Side-chain swaps in a nanobody against PTS galactitol transporter subunit IIB

The target was PTS galactitol transporter subunit IIB from Chloroflexota, possibly a single domain of it: MYKVKIIVVCGSGVAMAMHAAFKLREALEKEKLYVHIDGTGNNELASRIGSYDMVVSNAQVTVKTDKPVFSAIPLITGVGEKELLAQIVAKVKEIQEAKNGAK

The starting nanobody, numbered sequentially rather than by an antibody scheme, was: QVQLQESGGGLVQAGGSLRLSCAASGRDFTLLVMAWFRQTPGKEREFVAAISMKRGYTLYADSVKGRLTISRGNAKNTVSLQMNVLKPDDTAVYYCAATARVAGRLEEYWGQGTQVTVSS

The predicted pose of the binder on its target:
Amino acid sequence: MYKVKIIVVCGSGVAMAMHAAFKLREALEKEKLYVHIDGTGNNELASRIGSYDMVVSNAQVTVKTDKPVFSAIPLITGVGEKELLAQIVAKVKEIQEAKNGAK
Amino acid sequence: QVQLQESGGGLVQAGGSLRLSCAASGRDFTLLVMAWFRQTPGKEREFVAAISMKRGYTLYADSVKGRLTISRGNAKNTVSLQMNVLKPDDTAVYYCAATARVAGRLEEYWGQGTQVTVSS
């Protein structure tokens, strides 16, 4: 089973992105979706994004990419959290299915 | 309303070990996440490791995986960072950071930092 790789981007030194990452992991595990999540700063994203399937960020992502990018802000504030998590869950399932099918 | 205090920094030879600790104190808060960041002069702060206080989930930067371990401490509202096989590149000021719920709001707090120096 392919393990979807998510990179969580935090703005300069902000620990709140890590809280969002843990909420994301918990929500995905409730759906029995086991993923790989790493954290990074925004200035490192360009060099690291190639190794990941999806970006979740509390900062503006300026790197050009065709990979899914989601805001972490709803996970931090709680406003729109359920809707965001549903979108992320659906995208994780889509990527996992595509990767497993290509194998 | 929440104060973070780091301890355990110092001078160590390359290949050696240190254990950092961070304690959160204050009034009427719920600690959600604790994390370590580090900063060298002329560079931005760099994420090192984080742990969720309720579930114990951890995250690590690639540069420290396998060498540094974050864990919840024995005392309430504490975490530690066990640092093994230290390299000169690990030299930095290490900052404790936390996410806490205070008066229904999610707040972020930072410690003052502790110096770690790894000599070759």
């Amino acid at each position: 089973m392919y393990k979807v790789k998510i990179i969580v981007v935090c703005g300069s030194g902000v620990a709140m992105a890590m809280h969002a990452a843990f909420k994301l992991r918990e929500a995905l595990e409730k759906e029995k979706l086991y993923v790989h999540i790493d954290g990074t700063g925004n200035n490192e994203l360009a060099s690291r994004i190639g190794s990941y399937d999806m970006v979740v960020s509390n900062a503006q992502v300026t790197v050009k990419t065709d990979k899914p990018v989601f805001s972490a802000i709803p996970l931090i504030t709680g406003v729109g959290e359920k809707e965001l998590l549903a979108q992320i869950v659906a995208k994780v399932k889509e990527i996992q299915e595509a990767k497993n099918g290509a194998k | 309303q929440v104060q973070l205090q780091e301890s355990g920094g110092g001078l160590v030879q390359a290949g050696g070990s240190l254990r950092l600790s961070c304690a959160a104190s204050g009034r009427d808060f719920t600690l959600l996440v604790m994390a370590w960041f580090r900063q060298t002069p002329g560079k931005e702060r760099e994420f090192v490791a984080a742990i969720s206080m309720k579930r114990g989930y951890t995250l690590y930067a690639d540069s420290v995986k396998g060498r540094l371990t974050i864990s919840r401490g024995n005392a309430k509202n504490t975490v530690s960072l066990q640092m093994n096989v230290l390299k000169p590149d690990d030299t930095a000021v290490y900052y404790c950071a936390a996410t806490a719920r205070v008066a229904g709001r999610l707040e972020e707090y930072w410690g003052q930092g502790t110096q770690v120096t790894v000599s070759s």

All structures and outcomes here came from computation, not measurement.

With R55Y and E107M in place, the binder was predicted to bind far worse. In CDR2, R55 had formed a salt bridge with target E26, whereas tyrosine packed and hydrogen-bonded there without a charge. CDR3 position 107 only grazed target M16 either way. Losing the charge pair seemed the likelier cause, but the swaps were not separated. Neither was kept.

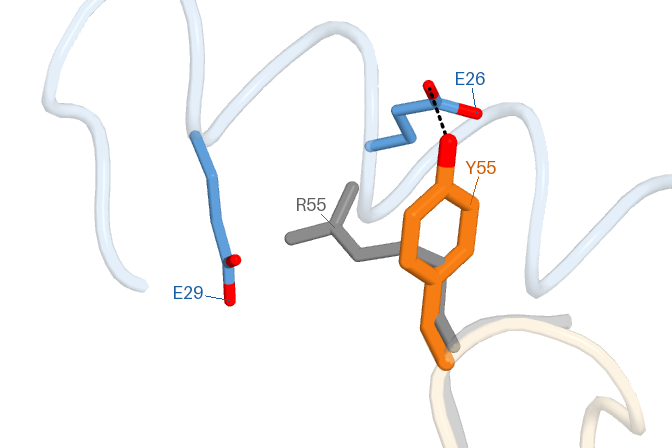
R55Y beside target E26 and E29, with the old side chain gray, the new one orange and target residues blue. Here and below, any dashes link polar atoms that lie close in one sampled model; only those that persist from model to model count as bonds in the text.

Scoring M53W with R105I suggested essentially unchanged binding. Neither CDR2 position 53 nor CDR3 position 105 held a consistent contact with the target before or after, which probably explained the tolerance. The starting design remained the parent sequence.

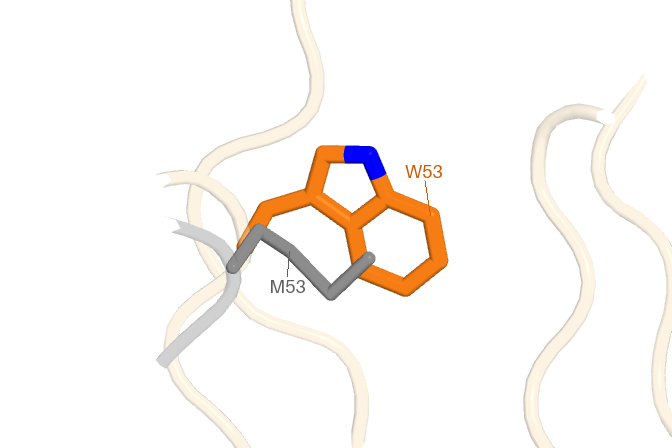
M53W, with no target residue near enough to be drawn.

As for T99V, it improved predicted affinity. This CDR3 threonine had hydrogen-bonded to the backbone of target A15 and rested against H19. Valine, similar in shape but with a methyl replacing the hydroxyl, packed against target A15, M16 and H19, so this largely nonpolar stretch of helix apparently valued packing over the hydrogen bond. Binder framework residues F37, E44 and D62 also gained packing on target C10, S12 and R48, respectively. This mutant became the parent sequence.

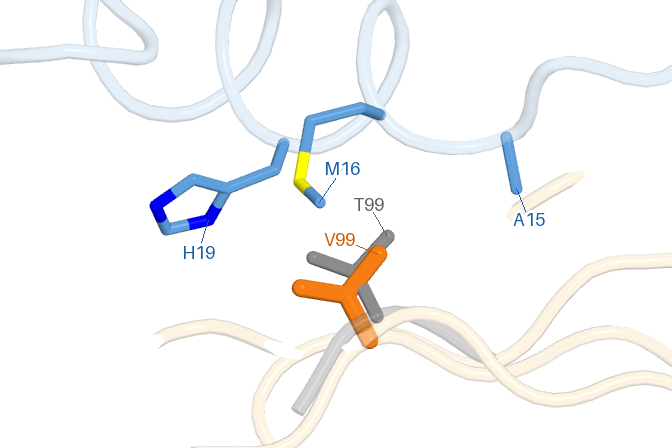
T99V with target A15, M16 and H19.

With A97M added, modelled binding was far worse. The CDR3 alanine had only brushed target A15. Methionine packed against it, but binder F37 lost target C10 and A15, and binder E44 lost target S12. The longer side chain may have made its contact by displacing its neighbours, and the swap was dropped.

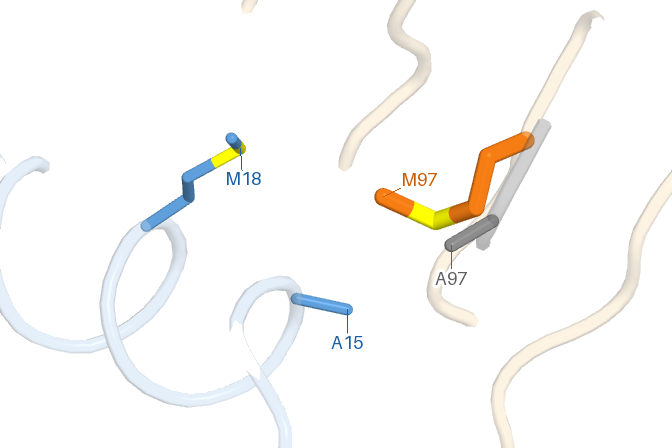
A97M with target A15 and M18.

Scoring V33T suggested about the same binding. In CDR1, threonine preserved valine's packing against target H19 and F22 and added a hydrogen bond to H19. That bond perhaps only repaid the cost of taking a hydroxyl out of water. The parent sequence kept V33.

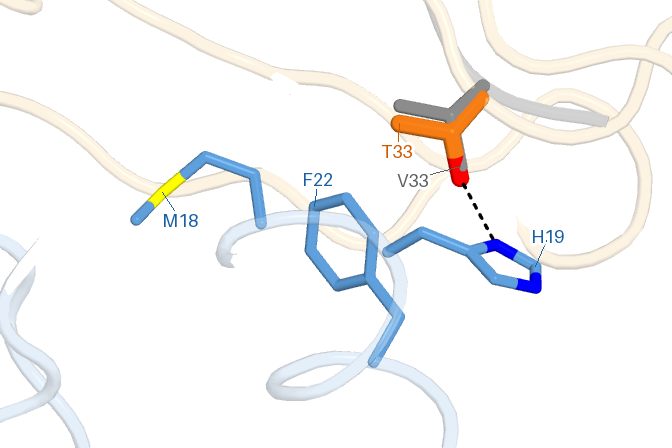
V33T with target M18, H19 and F22.

The T58S swap left predicted affinity roughly as it was. CDR2 residue T58 had hydrogen-bonded through its backbone to target R25, while serine merely skimmed F22 and R25. A backbone hydrogen bond appeared between binder Y60 and target G39, possibly offsetting the loss. The swap was not carried forward.

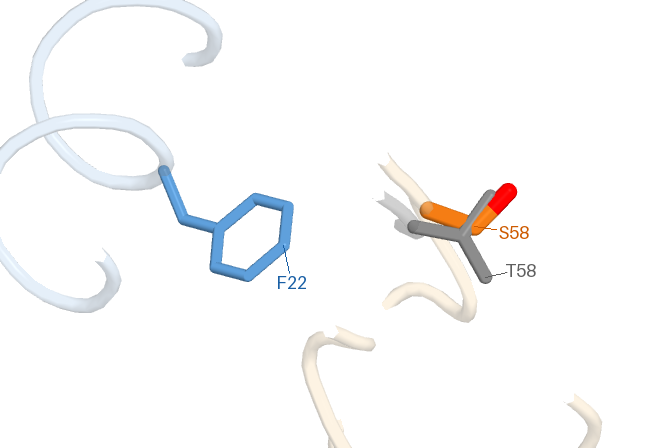
T58S with target F22.

With A50V in place, the binder was expected to bind far worse. Both residues at this CDR2 position sat against target M18 and F22, but the surroundings shifted: binder V99 lost target H19, binder E44 lost target S12, and binder F37 traded target C10 for V14. Valine's two extra methyl groups probably did not fit this snug spot, so alanine stayed.

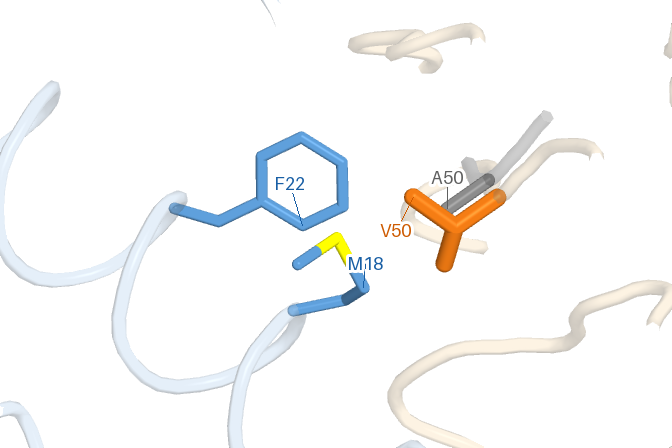
A50V with target M18 and F22.

Scoring Y57Q suggested little change in binding. The CDR2 tyrosine had lain against target F22 and R25 and hydrogen-bonded to E29, while glutamine retained only the F22 contact. The ring and its hydrogen bond therefore seemed to offer little net benefit. The parent sequence was unchanged.

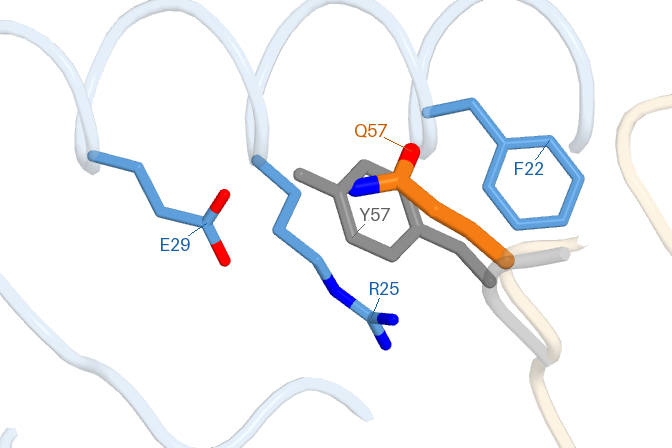
Y57Q with target F22, R25 and E29.

As for S52R with L59V, both in CDR2, predicted affinity stayed about level. R52 kept serine's contact with target F22 and formed a salt bridge to E26, but binder R55 lost its own bridge to that glutamate, and binder L32 lost target H19. V59 added target M18 and D38 to leucine's contacts with F22 and I37, and the backbone bond from binder Y60 to target G39 appeared. Gains and losses may have cancelled, and the pair was not adopted.

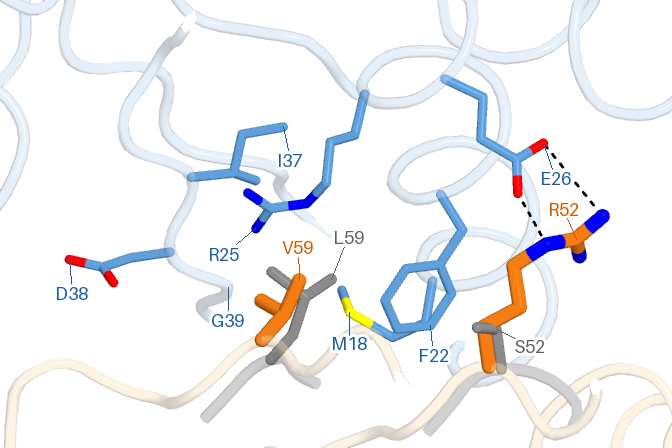
L59V and S52R with target M18, F22, R25, E26, I37, D38 and G39.

With T58I in place, computed binding was much the same. Isoleucine kept the hydrogen bond to target R25, as made sense for a bond formed by the binder's backbone. Together with T58S, this implied that the side chain mattered little. T58 stayed.

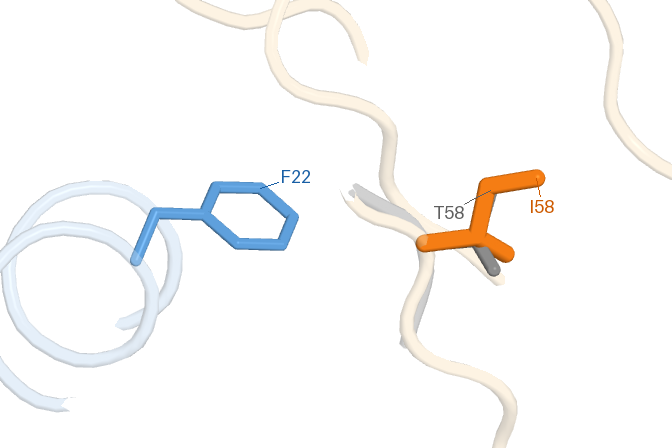
T58I with target F22.

Scoring E108W suggested far poorer binding. This CDR3 glutamate had packed against target V14 and A15 and hydrogen-bonded to the backbone of A15 and M16. Those two residues begin a helix, where exposed backbone NH groups typically welcome a carboxylate. Tryptophan could not accept those bonds and packed only on M16, a likely reason for the drop. Binder F37 also slipped from target C10 and A15 to V14. The swap was discarded.

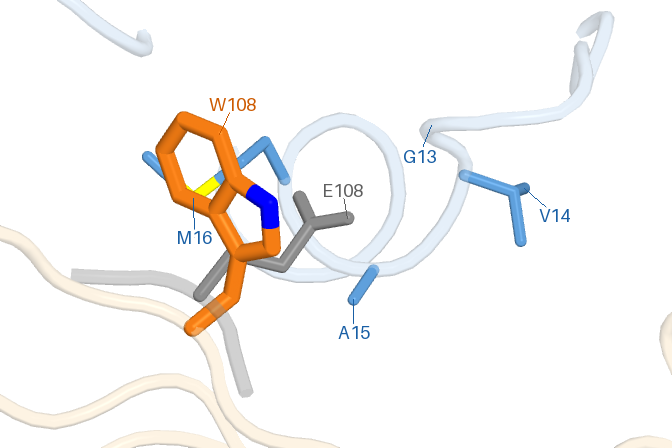
E108W with target G13, V14, A15 and M16.

The pair S52T and L59D greatly weakened predicted affinity. Binder positions 52 and 59 both still touched target F22, but aspartate lost leucine's contact with I37, and binder F37 again lost target C10 and A15. Putting a negative charge on a hydrophobic patch near target D38 looked costly, although a contribution from S52T could not be excluded. Neither swap was kept.

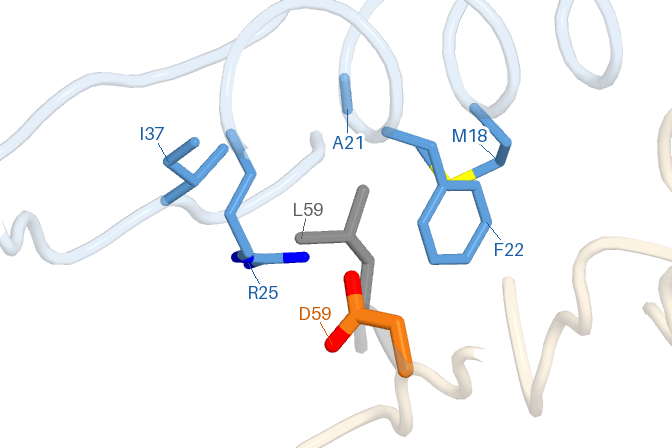
L59D with target M18, A21, F22, R25 and I37.

With V33T and L59V together, the binder was predicted to bind better. T33 again added a hydrogen bond to target H19, V59 extended its packing to target M18 and D38, and binder Y60 made its backbone bond to target G39. Valine favors extended backbones, which may have suited lying beside this target strand. V33T alone had been neutral, as had L59V alongside S52R, so neither could take sole credit. Both entered the parent sequence.

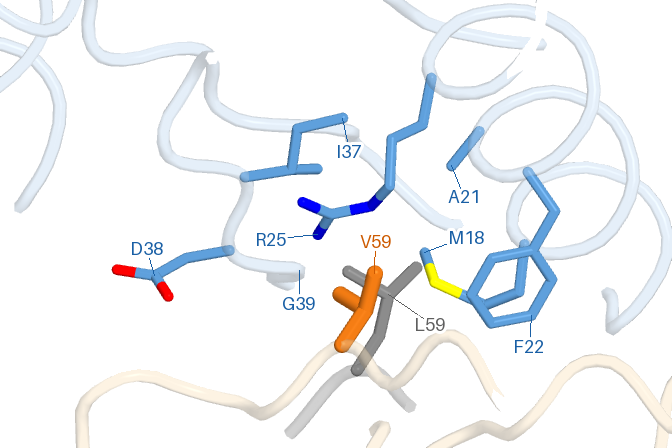
L59V with target M18, A21, F22, R25, I37, D38 and G39.

Scoring T33W with V59I suggested much poorer binding. Tryptophan added contacts with target A15 and M18 but gave up the hydrogen bond to H19, while isoleucine additionally reached target A21. Meanwhile binder L32 and V99 both lost target H19, and binder Y57 lost target E26. The added bulk plausibly pushed neighbouring residues off the helix, though the blame could not be divided. The parent sequence stood.

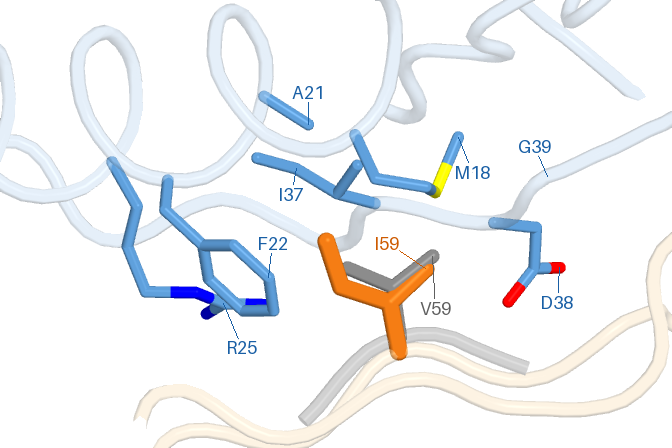
V59I with target M18, A21, F22, R25, I37, D38 and G39.

As for Y57D, it raised predicted affinity. Tyrosine had touched target F22, R25, E26 and E29, whereas aspartate kept F22 and formed a salt bridge with R25. Nearby, binder K54 took over the bridge to target E26, and binder R55 paired with target E29. Since glutamine had been neutral in an earlier parent sequence, the benefit probably came from the charge rather than from removing the ring. This swap was carried forward.

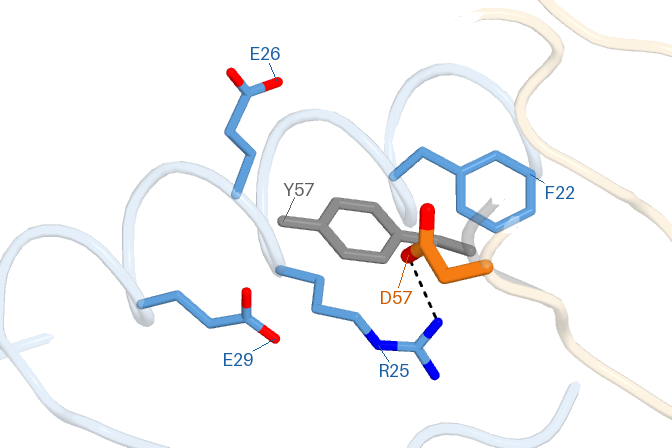
Y57D with target F22, R25, E26 and E29.

With R55A in place, modelled binding was worse. Arginine had leaned on target E26 and formed a salt bridge with E29, while alanine made no lasting contact. The bridge from binder K54 to target E26 also disappeared, suggesting that R55 supported a small network of charges. Arginine was retained.

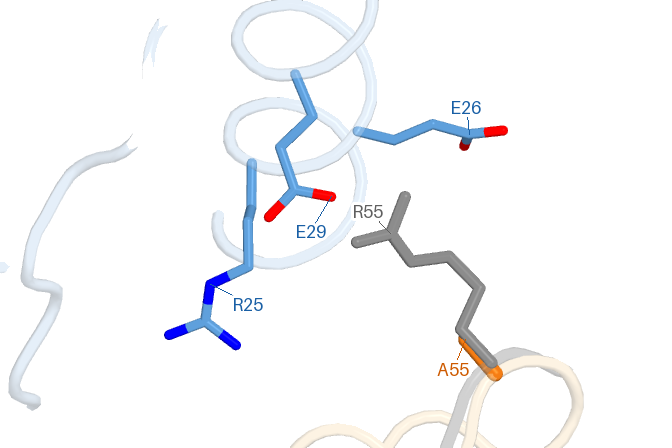
R55A with target R25, E26 and E29.

The best design carried V33T, Y57D, L59V and T99V, and was predicted to bind far better than the start, with a confidently modelled interface.

Its sequence was: QVQLQESGGGLVQAGGSLRLSCAASGRDFTLLTMAWFRQTPGKEREFVAAISMKRGDTVYADSVKGRLTISRGNAKNTVSLQMNVLKPDDTAVYYCAAVARVAGRLEEYWGQGTQVTVSS

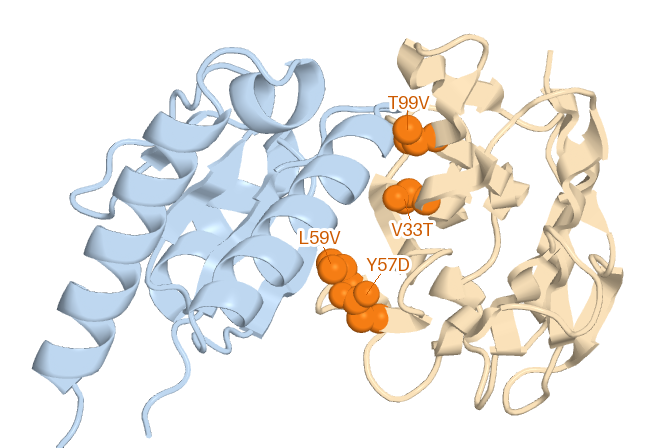
The whole final complex, with the target pale blue, the binder pale orange and side chains that differ from the start as orange spheres.

Overall, the predictions favored compact side chains against the target helix face formed by A15, M16, M18, H19 and F22. On the binder, that meant alanine at 50 and 97, nonpolar valine at 99, and threonine at 33 combined with valine at 59, where the helix met the neighbouring target strand. Binder framework residues F37 and F47 extended the packing to target C10.

Around that core, the predictions favored well-placed charges. Binder E108 engaged the backbone at the start of the target helix, binder D57 faced target R25, and binder K54 and R55 faced target E26 and E29. Framework D62 and K65 also paired with target R48 and D38, though they were never varied. Binder positions 53, 58 and 105 tolerated the swaps tried.

The mutants predicted to bind worse were those that added bulk at binder 50 or 97, enlarged 33 and 59 together, combined an acid at 59 with S52T, or removed the charge at 55 or 108. Several of those side chains gained contacts of their own while their neighbours lost some, so a swap was best judged by its effect on the whole interface.